The starting design is a 67-residue minibinder against a DUF3237 family protein from Alphaproteobacteria.

Target sequence: MNNLIIKKSQIVEAQFQGTFTVGQRYQFTEVPNLSQNNIILYGIECFVNTQLITTPNGNAVIAAADAPRVLVTFRNINKEEFVYQMPIYSLIRSNNGGFITMFKPQLINLTDCYIQALSAGTLVANQSVAFNFYYDLV

Starting design: SFRPDENLPIVFYKKDGKPYFEFKGKVYELLGVETVDDKEGRLKMLQIIREFMEKNDLDYVQIELRN

Predicted structure:
Amino acid sequence: MNNLIIKKSQIVEAQFQGTFTVGQRYQFTEVPNLSQNNIILYGIECFVNTQLITTPNGNAVIAAADAPRVLVTFRNINKEEFVYQMPIYSLIRSNNGGFITMFKPQLINLTDCYIQALSAGTLVANQSVAFNFYYDLV
Amino acid sequence: SFRPDENLPIVFYKKDGKPYFEFKGKVYELLGVETVDDKEGRLKMLQIIREFMEKNDLDYVQIELRN
Repeated sequence: MNNLIIKKSQIVEAQFQGTFTVGQRYQFTEVPNLSQNNIILYGIECFVNTQLITTPNGNAVIAAADAPRVLVTFRNINKEEFVYQMPIYSLIRSNNGGFITMFKPQLINLTDCYIQALSAGTLVANQSVAFNFYYDLV
Repeated sequence: SFRPDENLPIVFYKKDGKPYFEFKGKVYELLGVETVDDKEGRLKMLQIIREFMEKNDLDYVQIELRN
């Protein structure tokens, strides 16, 4: 029986919601089918505004020039950071086929994951980083 | 702090209409994957690569898709 099958993909986002503050941790925006349960995360794609201008929730995606100064952290349910303060720049490429980062399967809760900015650049409140998650429900 | 990138590049390409990937100079056919341009084909490719990572005990890979 194959219990670790990658069955789903979905765009999610982490938004600099409210007041923008350098160094502050901003959680991912709630997604009803994801945020209510733990999920098994297998991999991600990340997008800046040259690839996705607006998230499905209508939020502006951060500029490509800001990718080096925005970091993402993914923690599993045991609070282990399997992606730790990774610049968005390391998760993107300018290509037509896609750029996907895969890791060993991780049981996560979306509320344990976050973004933060090292410096302001052109970042403003309520902009988002968008991701495509490759996952399954538990 | 940033971790050193331990992933090895996986380069995806097509030859004679069939998809392959290359890892450490070896070429592997993506059996059962007809395209990676739609959601179904991409999930199948990623499943093969997940199993490849497990077999080879790889912690991370980054996949550049080239059409």

The binder's fourth strand pairs with the target's backbone from Gly98 to Lys104. Alongside it, the binder's first helix lays Leu46 and Met53 against a hydrophobic surface formed by target Ile100, Met102, Phe103 and Tyr134, and reaches the target's N-terminal loop with Gln47 and Arg50. Every structure here, and every gain, loss or tie, is a computational estimate rather than a measurement.

Each variant mutates the working design, meaning the best binder so far.

## Variant 1

Q: What does R42I + I63M do?

A: It ranks lower. In the helix, Ile42 gives up arginine's salt bridge to target Glu45 and its contact with Ile100. In the fourth strand, Met63 keeps the backbone hydrogen bond to target Ile100 but stops packing against it. Either mutation could be responsible.

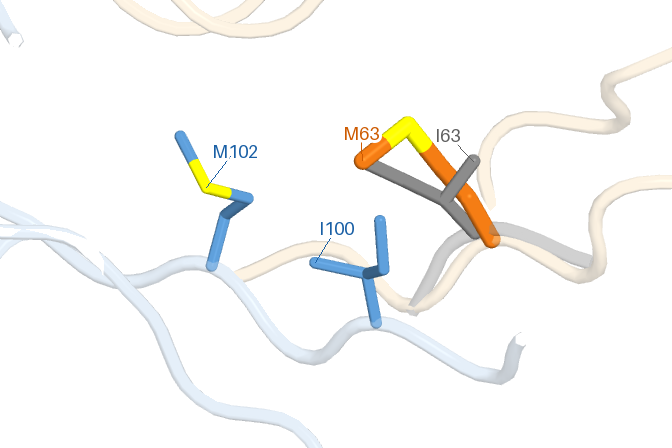
I63M near target Ile100 and Met102, with the old side chain gray, the new one orange and target residues blue. These views use one predicted model apiece and draw its polar contacts as dashes; the text follows the consensus of the predictions, so the two can differ.

## Variant 2

Q: How does F2M + N67R fare?

A: The prediction is about level, so the working design stays. At the binder's ends, Phe2 only grazes target Met86, whereas flexible Met2 settles against Val83, Met86 and Thr101. Arg67 just brushes target Asn96. The extra contact brings no clear benefit.

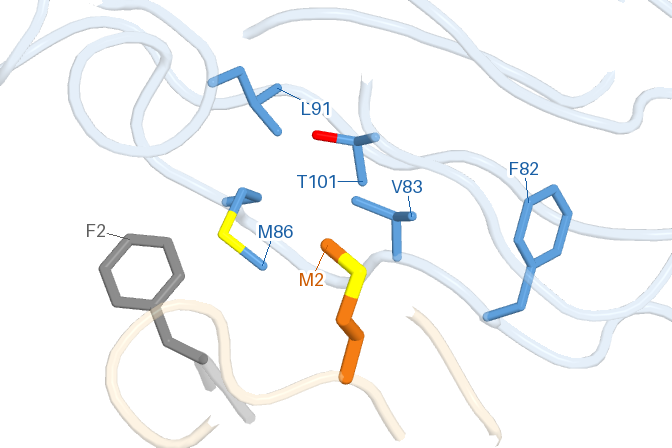
F2M near target Val83, Met86 and Thr101, with the old binder overlaid on the new pose.

## Variant 3

Q: What follows from M53R + I63M?

A: The calculation strongly disfavors it and finds no reliable pose. Binder Met53 normally rests on target Met102 and Phe103, where a charged arginine would plausibly be hard to bury. Position 63 changes too, so the blame cannot be assigned.

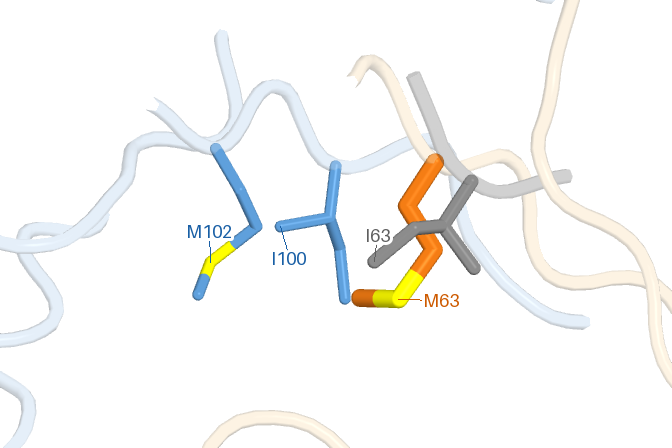
I63M near target Ile100 and Met102, with the variant overlaid on the earlier design's pose.

## Variant 4

Q: Where does Q47F + Q62H land?

A: It comes out far behind in the prediction. Phe47 still touches target Ile5 but cannot make glutamine's hydrogen bonds to the Leu4 and Ile6 backbone. His62 keeps its contacts with target Phe99 and Thr101 but loses the bond to Ser90. Binder Arg50 also releases target Leu4's backbone. These polar losses may together explain the drop.

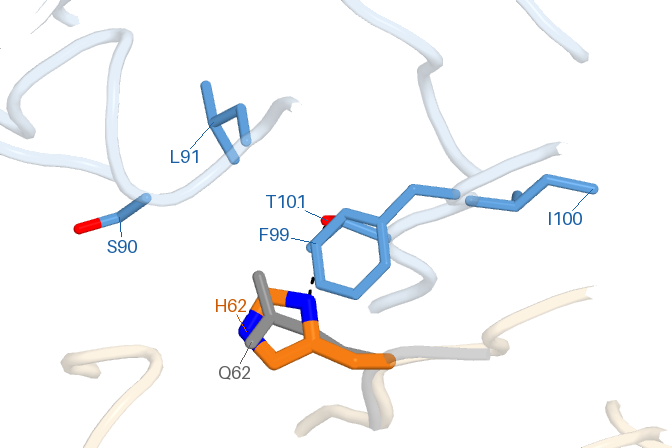
Q62H near target Ser90, Phe99 and Thr101.

## Variant 5

Q: What is the effect of K14E?

A: The ranking hardly moves. This first-strand position has no lasting contact with the target under either charge. Binder Phe2 picks up target Thr101, to no evident advantage.

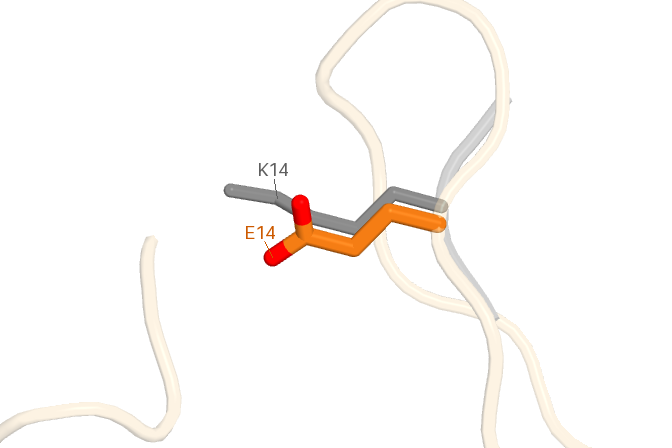
K14E, with no target residue close enough to draw.

## Variant 6

Q: How does D5G compare?

A: It ranks about the same. Neither aspartate nor glycine at this position in the binder's N-terminal loop engages the target, though binder Phe2 again reaches target Thr101. The working design is still the starting one.

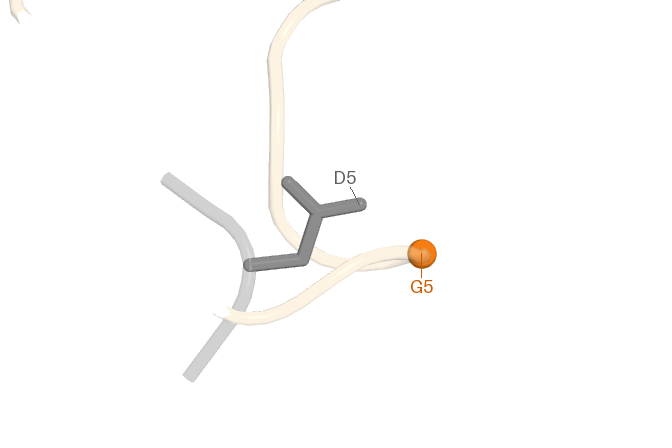
D5G, with the old binder overlaid on the new pose and no target residue within range.

## Variant 7

Q: What happens with R50K?

A: Predicted binding is essentially unchanged. Like arginine, lysine at this helix position hydrogen-bonds to target Leu4's backbone and lies against Leu4, Ile6 and Tyr42. A long aliphatic stem with a positive tip seems to suffice.

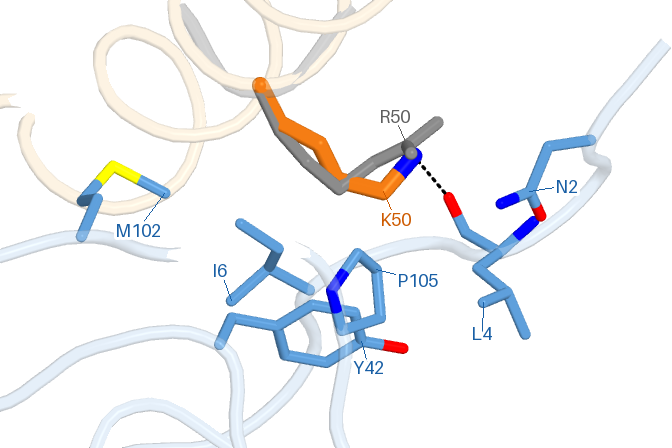
R50K near target Leu4, Ile6 and Tyr42.

## Variant 8

Q: What does K15E do?

A: It is predicted to bind more tightly and becomes the working design. Neither residue at this loop position holds a contact with the target, and binder Asp57 even loses its salt bridge to target Lys104 in this model. The contacts do not explain the gain.

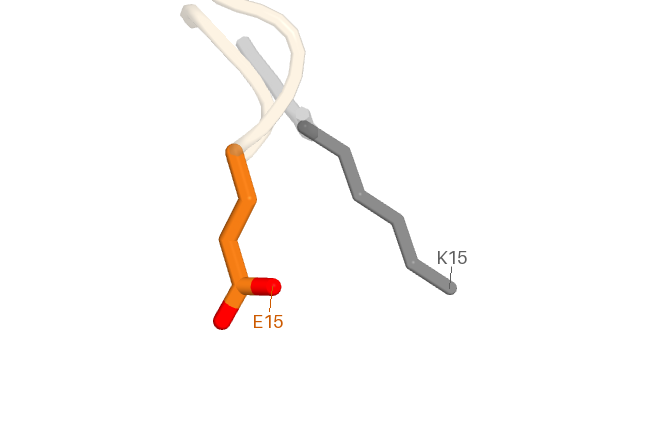
K15E, with no target residue near enough to show.

## Variant 9

Q: How does D5G + P9I fare?

A: It ranks higher, and both mutations join K15E in the working design. Neither position engages the target, but binder Phe2 now packs against target Val83 and Leu91, and binder Pro4 against Met86. Glycine's flexibility and a first strand freed of proline may let the N-terminus settle there. D5G alone was neutral earlier, but P9I is untested alone, so the pair shares the credit.

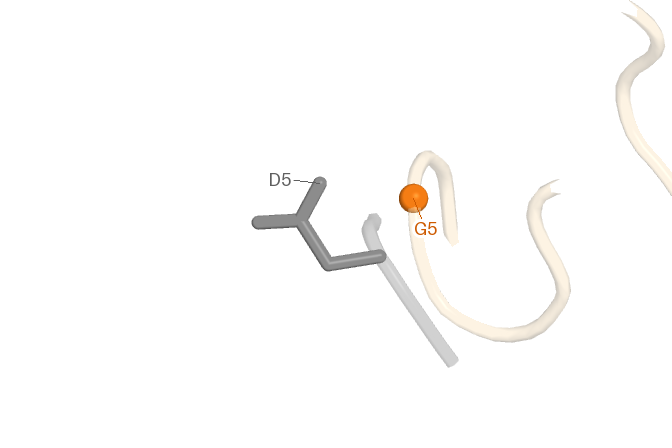
D5G, with the old binder superposed on the new pose and no target residue nearby.

## Variant 10

Q: Where does D59L land?

A: The calculation shows no real preference. In the loop before the fourth strand, Leu59 keeps the backbone hydrogen bond to target Lys104 but forfeits aspartate's packing and salt bridge. Binder Asp57's bridge to that lysine, present in the working design, also goes. These charge pairs appear dispensable.

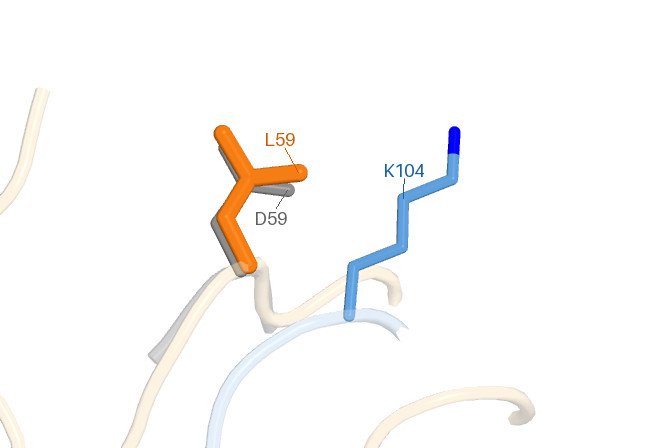
D59L beside target Lys104.

## Variant 11

Q: What follows from E54N?

A: The result is close to a tie. Neither side chain at this helix position makes steady contact with the target. Binder Ile63 slips off target Met102 without apparent cost.

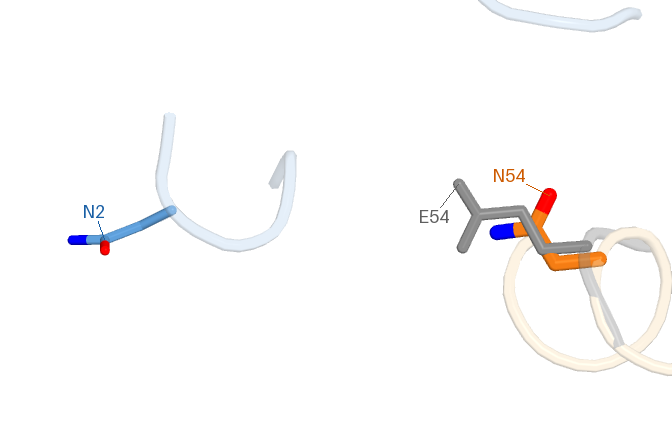
E54N near target Asn2.

## Variant 12

Q: How does L46Y + E51D compare?

A: It is predicted to bind much more weakly. Tyr46 touches the same target residues as leucine, Ile100, Met102 and Tyr134, while position 51 stays out of contact. However, binder Arg42 leaves target Tyr134 and binder Arg50 leaves target Leu4. The larger ring may displace the helix, although aspartate, a poorer helix former than glutamate, could contribute.

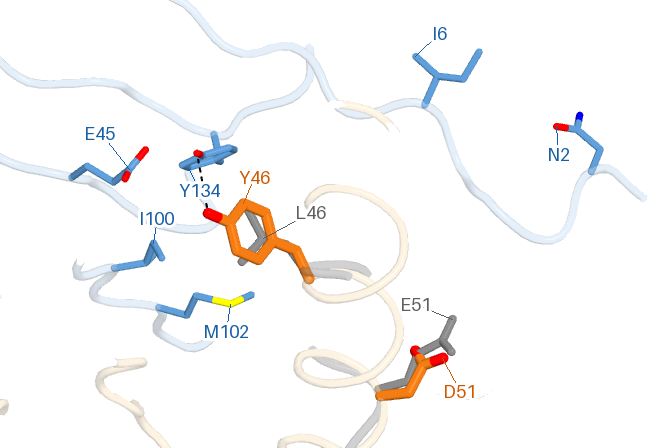
L46Y + E51D, with target residues including Ile100, Met102 and Tyr134.

## Variant 13

Q: What is the effect of Q47N + L65F?

A: It ranks level with the working design. The shorter Asn47 hydrogen-bonds to target Ile6's backbone but no longer to Leu4's. At the end of the fourth strand, Phe65 adds packing on target Ile100 but loses the backbone bond to Gly98. The changes may be minor or may offset each other.

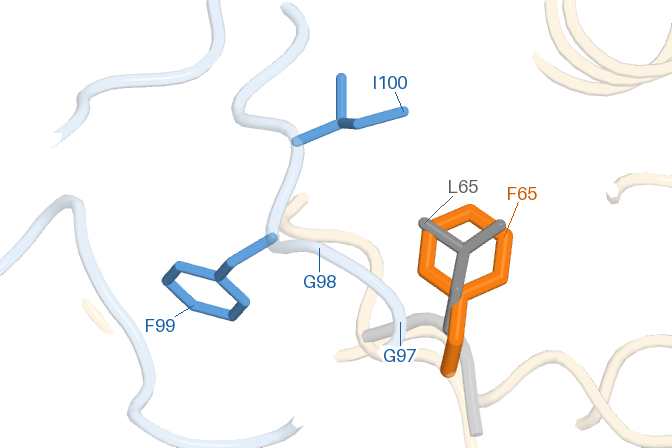
L65F near target Gly97, Gly98 and Ile100.

## Variant 14

Q: What happens with L8Y?

A: The variant ranks far lower. Leu8, in the first strand, only skims target Phe99, and tyrosine makes no lasting contact. Binder Phe2 comes away from target Val83 and Leu91, despite new hydrogen bonds from binder Lys39 and Arg42 to target Ser9 and Gly97, respectively. The bulkier residue may disturb how the binder's N-terminus sits.

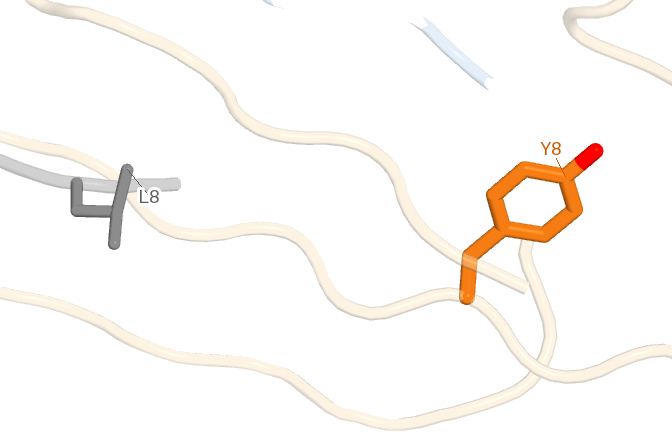
L8Y, with the old binder overlaid on the new pose and no target residue close enough to draw.

## Variant 15

Q: How does R42I fare by itself?

A: The prediction barely shifts. Ile42 still packs on target Tyr134, and the salt bridge to Glu45 is lost at little cost. This suggests I63M was the liability in variant 1, although the working design has since changed.

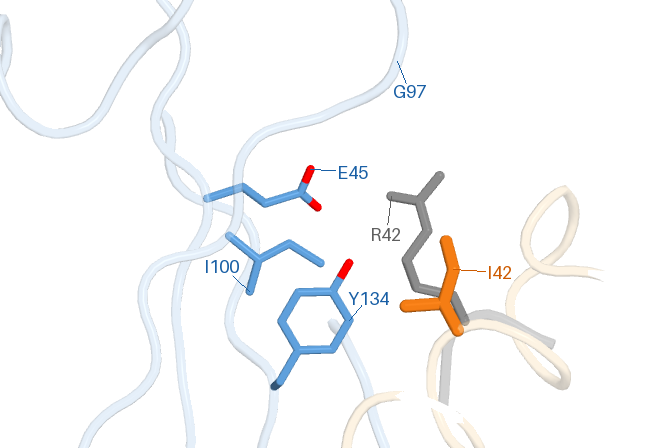
R42I near target Glu45, Ile100 and Tyr134.

## Variant 16

Q: What does Y60V do?

A: It is neither favored nor disfavored by the calculation. In the fourth strand, valine keeps contact with target Phe103 but loses tyrosine's packing and hydrogen bond with Phe82. A small hydrophobic residue that suits a strand seems adequate.

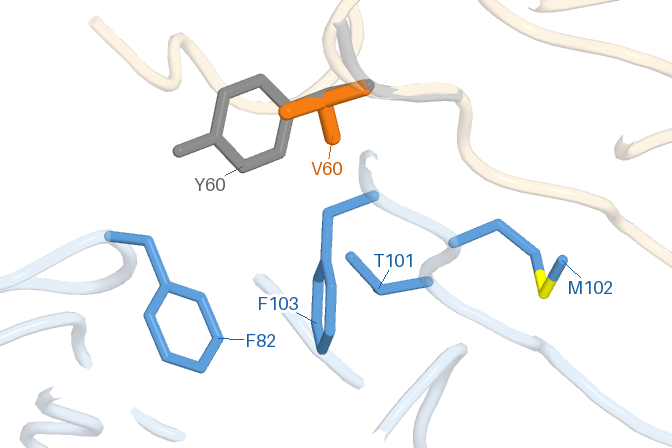
Y60V near target Phe82 and Phe103.

## Variant 17

Q: Where does Q47E land?

A: It comes out about even in the prediction. Glu47 keeps the hydrogen bond to target Ile6's backbone but loses the one to Leu4. Binder Arg42 leaves target Tyr134 and binder Arg50 leaves target Leu4, so those same losses are unlikely to explain variant 12 on their own.

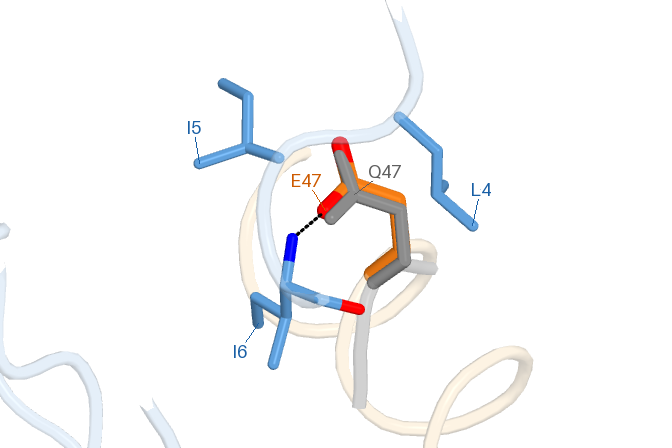
Q47E near target Leu4, Ile5 and Ile6.

## Variant 18

Q: How does L46E + M53L compare?

A: It falls far behind in the prediction. Leu53 preserves methionine's contacts with target Met102 and Phe103, but Glu46 loses target Ile100 and brings a charge onto a hydrophobic surface. Binder Arg42 and Arg50 again shed contacts. Glu46 is the likelier cause, though it is not tested alone.

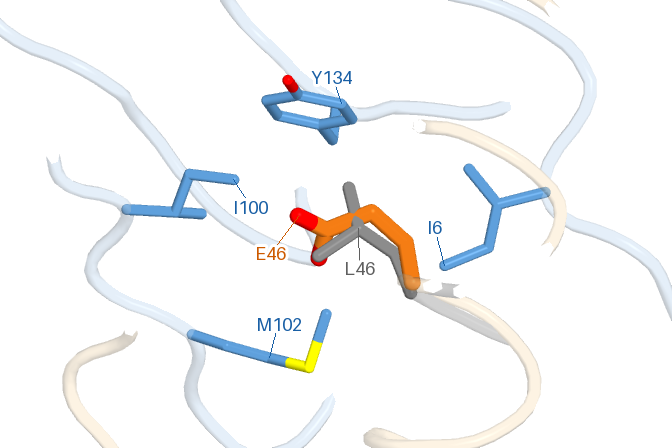
L46E near target Ile100, Met102 and Tyr134.

## What the target wants

The best design is variant 9, which carries D5G + P9I + K15E and ranks far higher than the start, with a confidently predicted interface.

Final design: SFRPGENLIIVFYKEDGKPYFEFKGKVYELLGVETVDDKEGRLKMLQIIREFMEKNDLDYVQIELRN

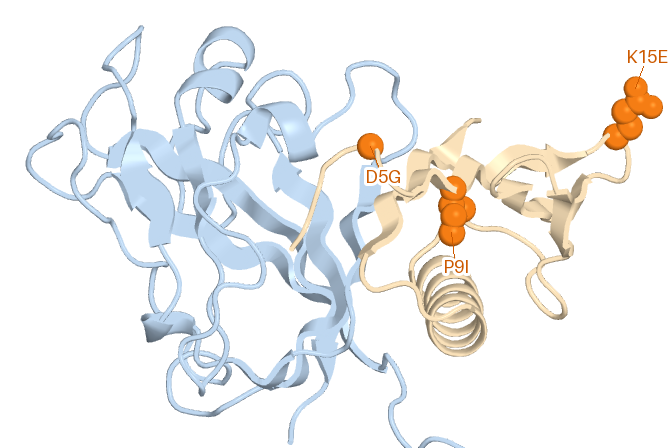
The final complex, with the target pale blue, the binder pale orange and side chains that differ from the start as orange spheres.

The predictions favor keeping the strand pairing of binder Val61 and Ile63 with target Met102 and Ile100, and keeping Leu46 and Met53 on the neighboring hydrophobic surface. Every variant altering position 46, 53 or 63 ranks lower, though each carries a second mutation. Charged residues at 46 or 53, tyrosine at 46 and methionine at 63 are therefore best avoided.

At the target's N-terminal loop, the calculations accept arginine or lysine at binder position 50, and glutamine, asparagine or glutamate at 47, where all three bond to target Ile6's backbone. Phe47 and His62 are disfavored together, so glutamine is the safer choice at 62. The salt bridges to target Glu45 and Lys104 appear optional.

Finally, the predictions favor a binder N-terminus that lays Phe2 and Pro4 on the patch around target Val83, Met86 and Leu91. The favored residues away from direct contact are Gly5 with Ile9, Glu15, and leucine rather than tyrosine at position 8.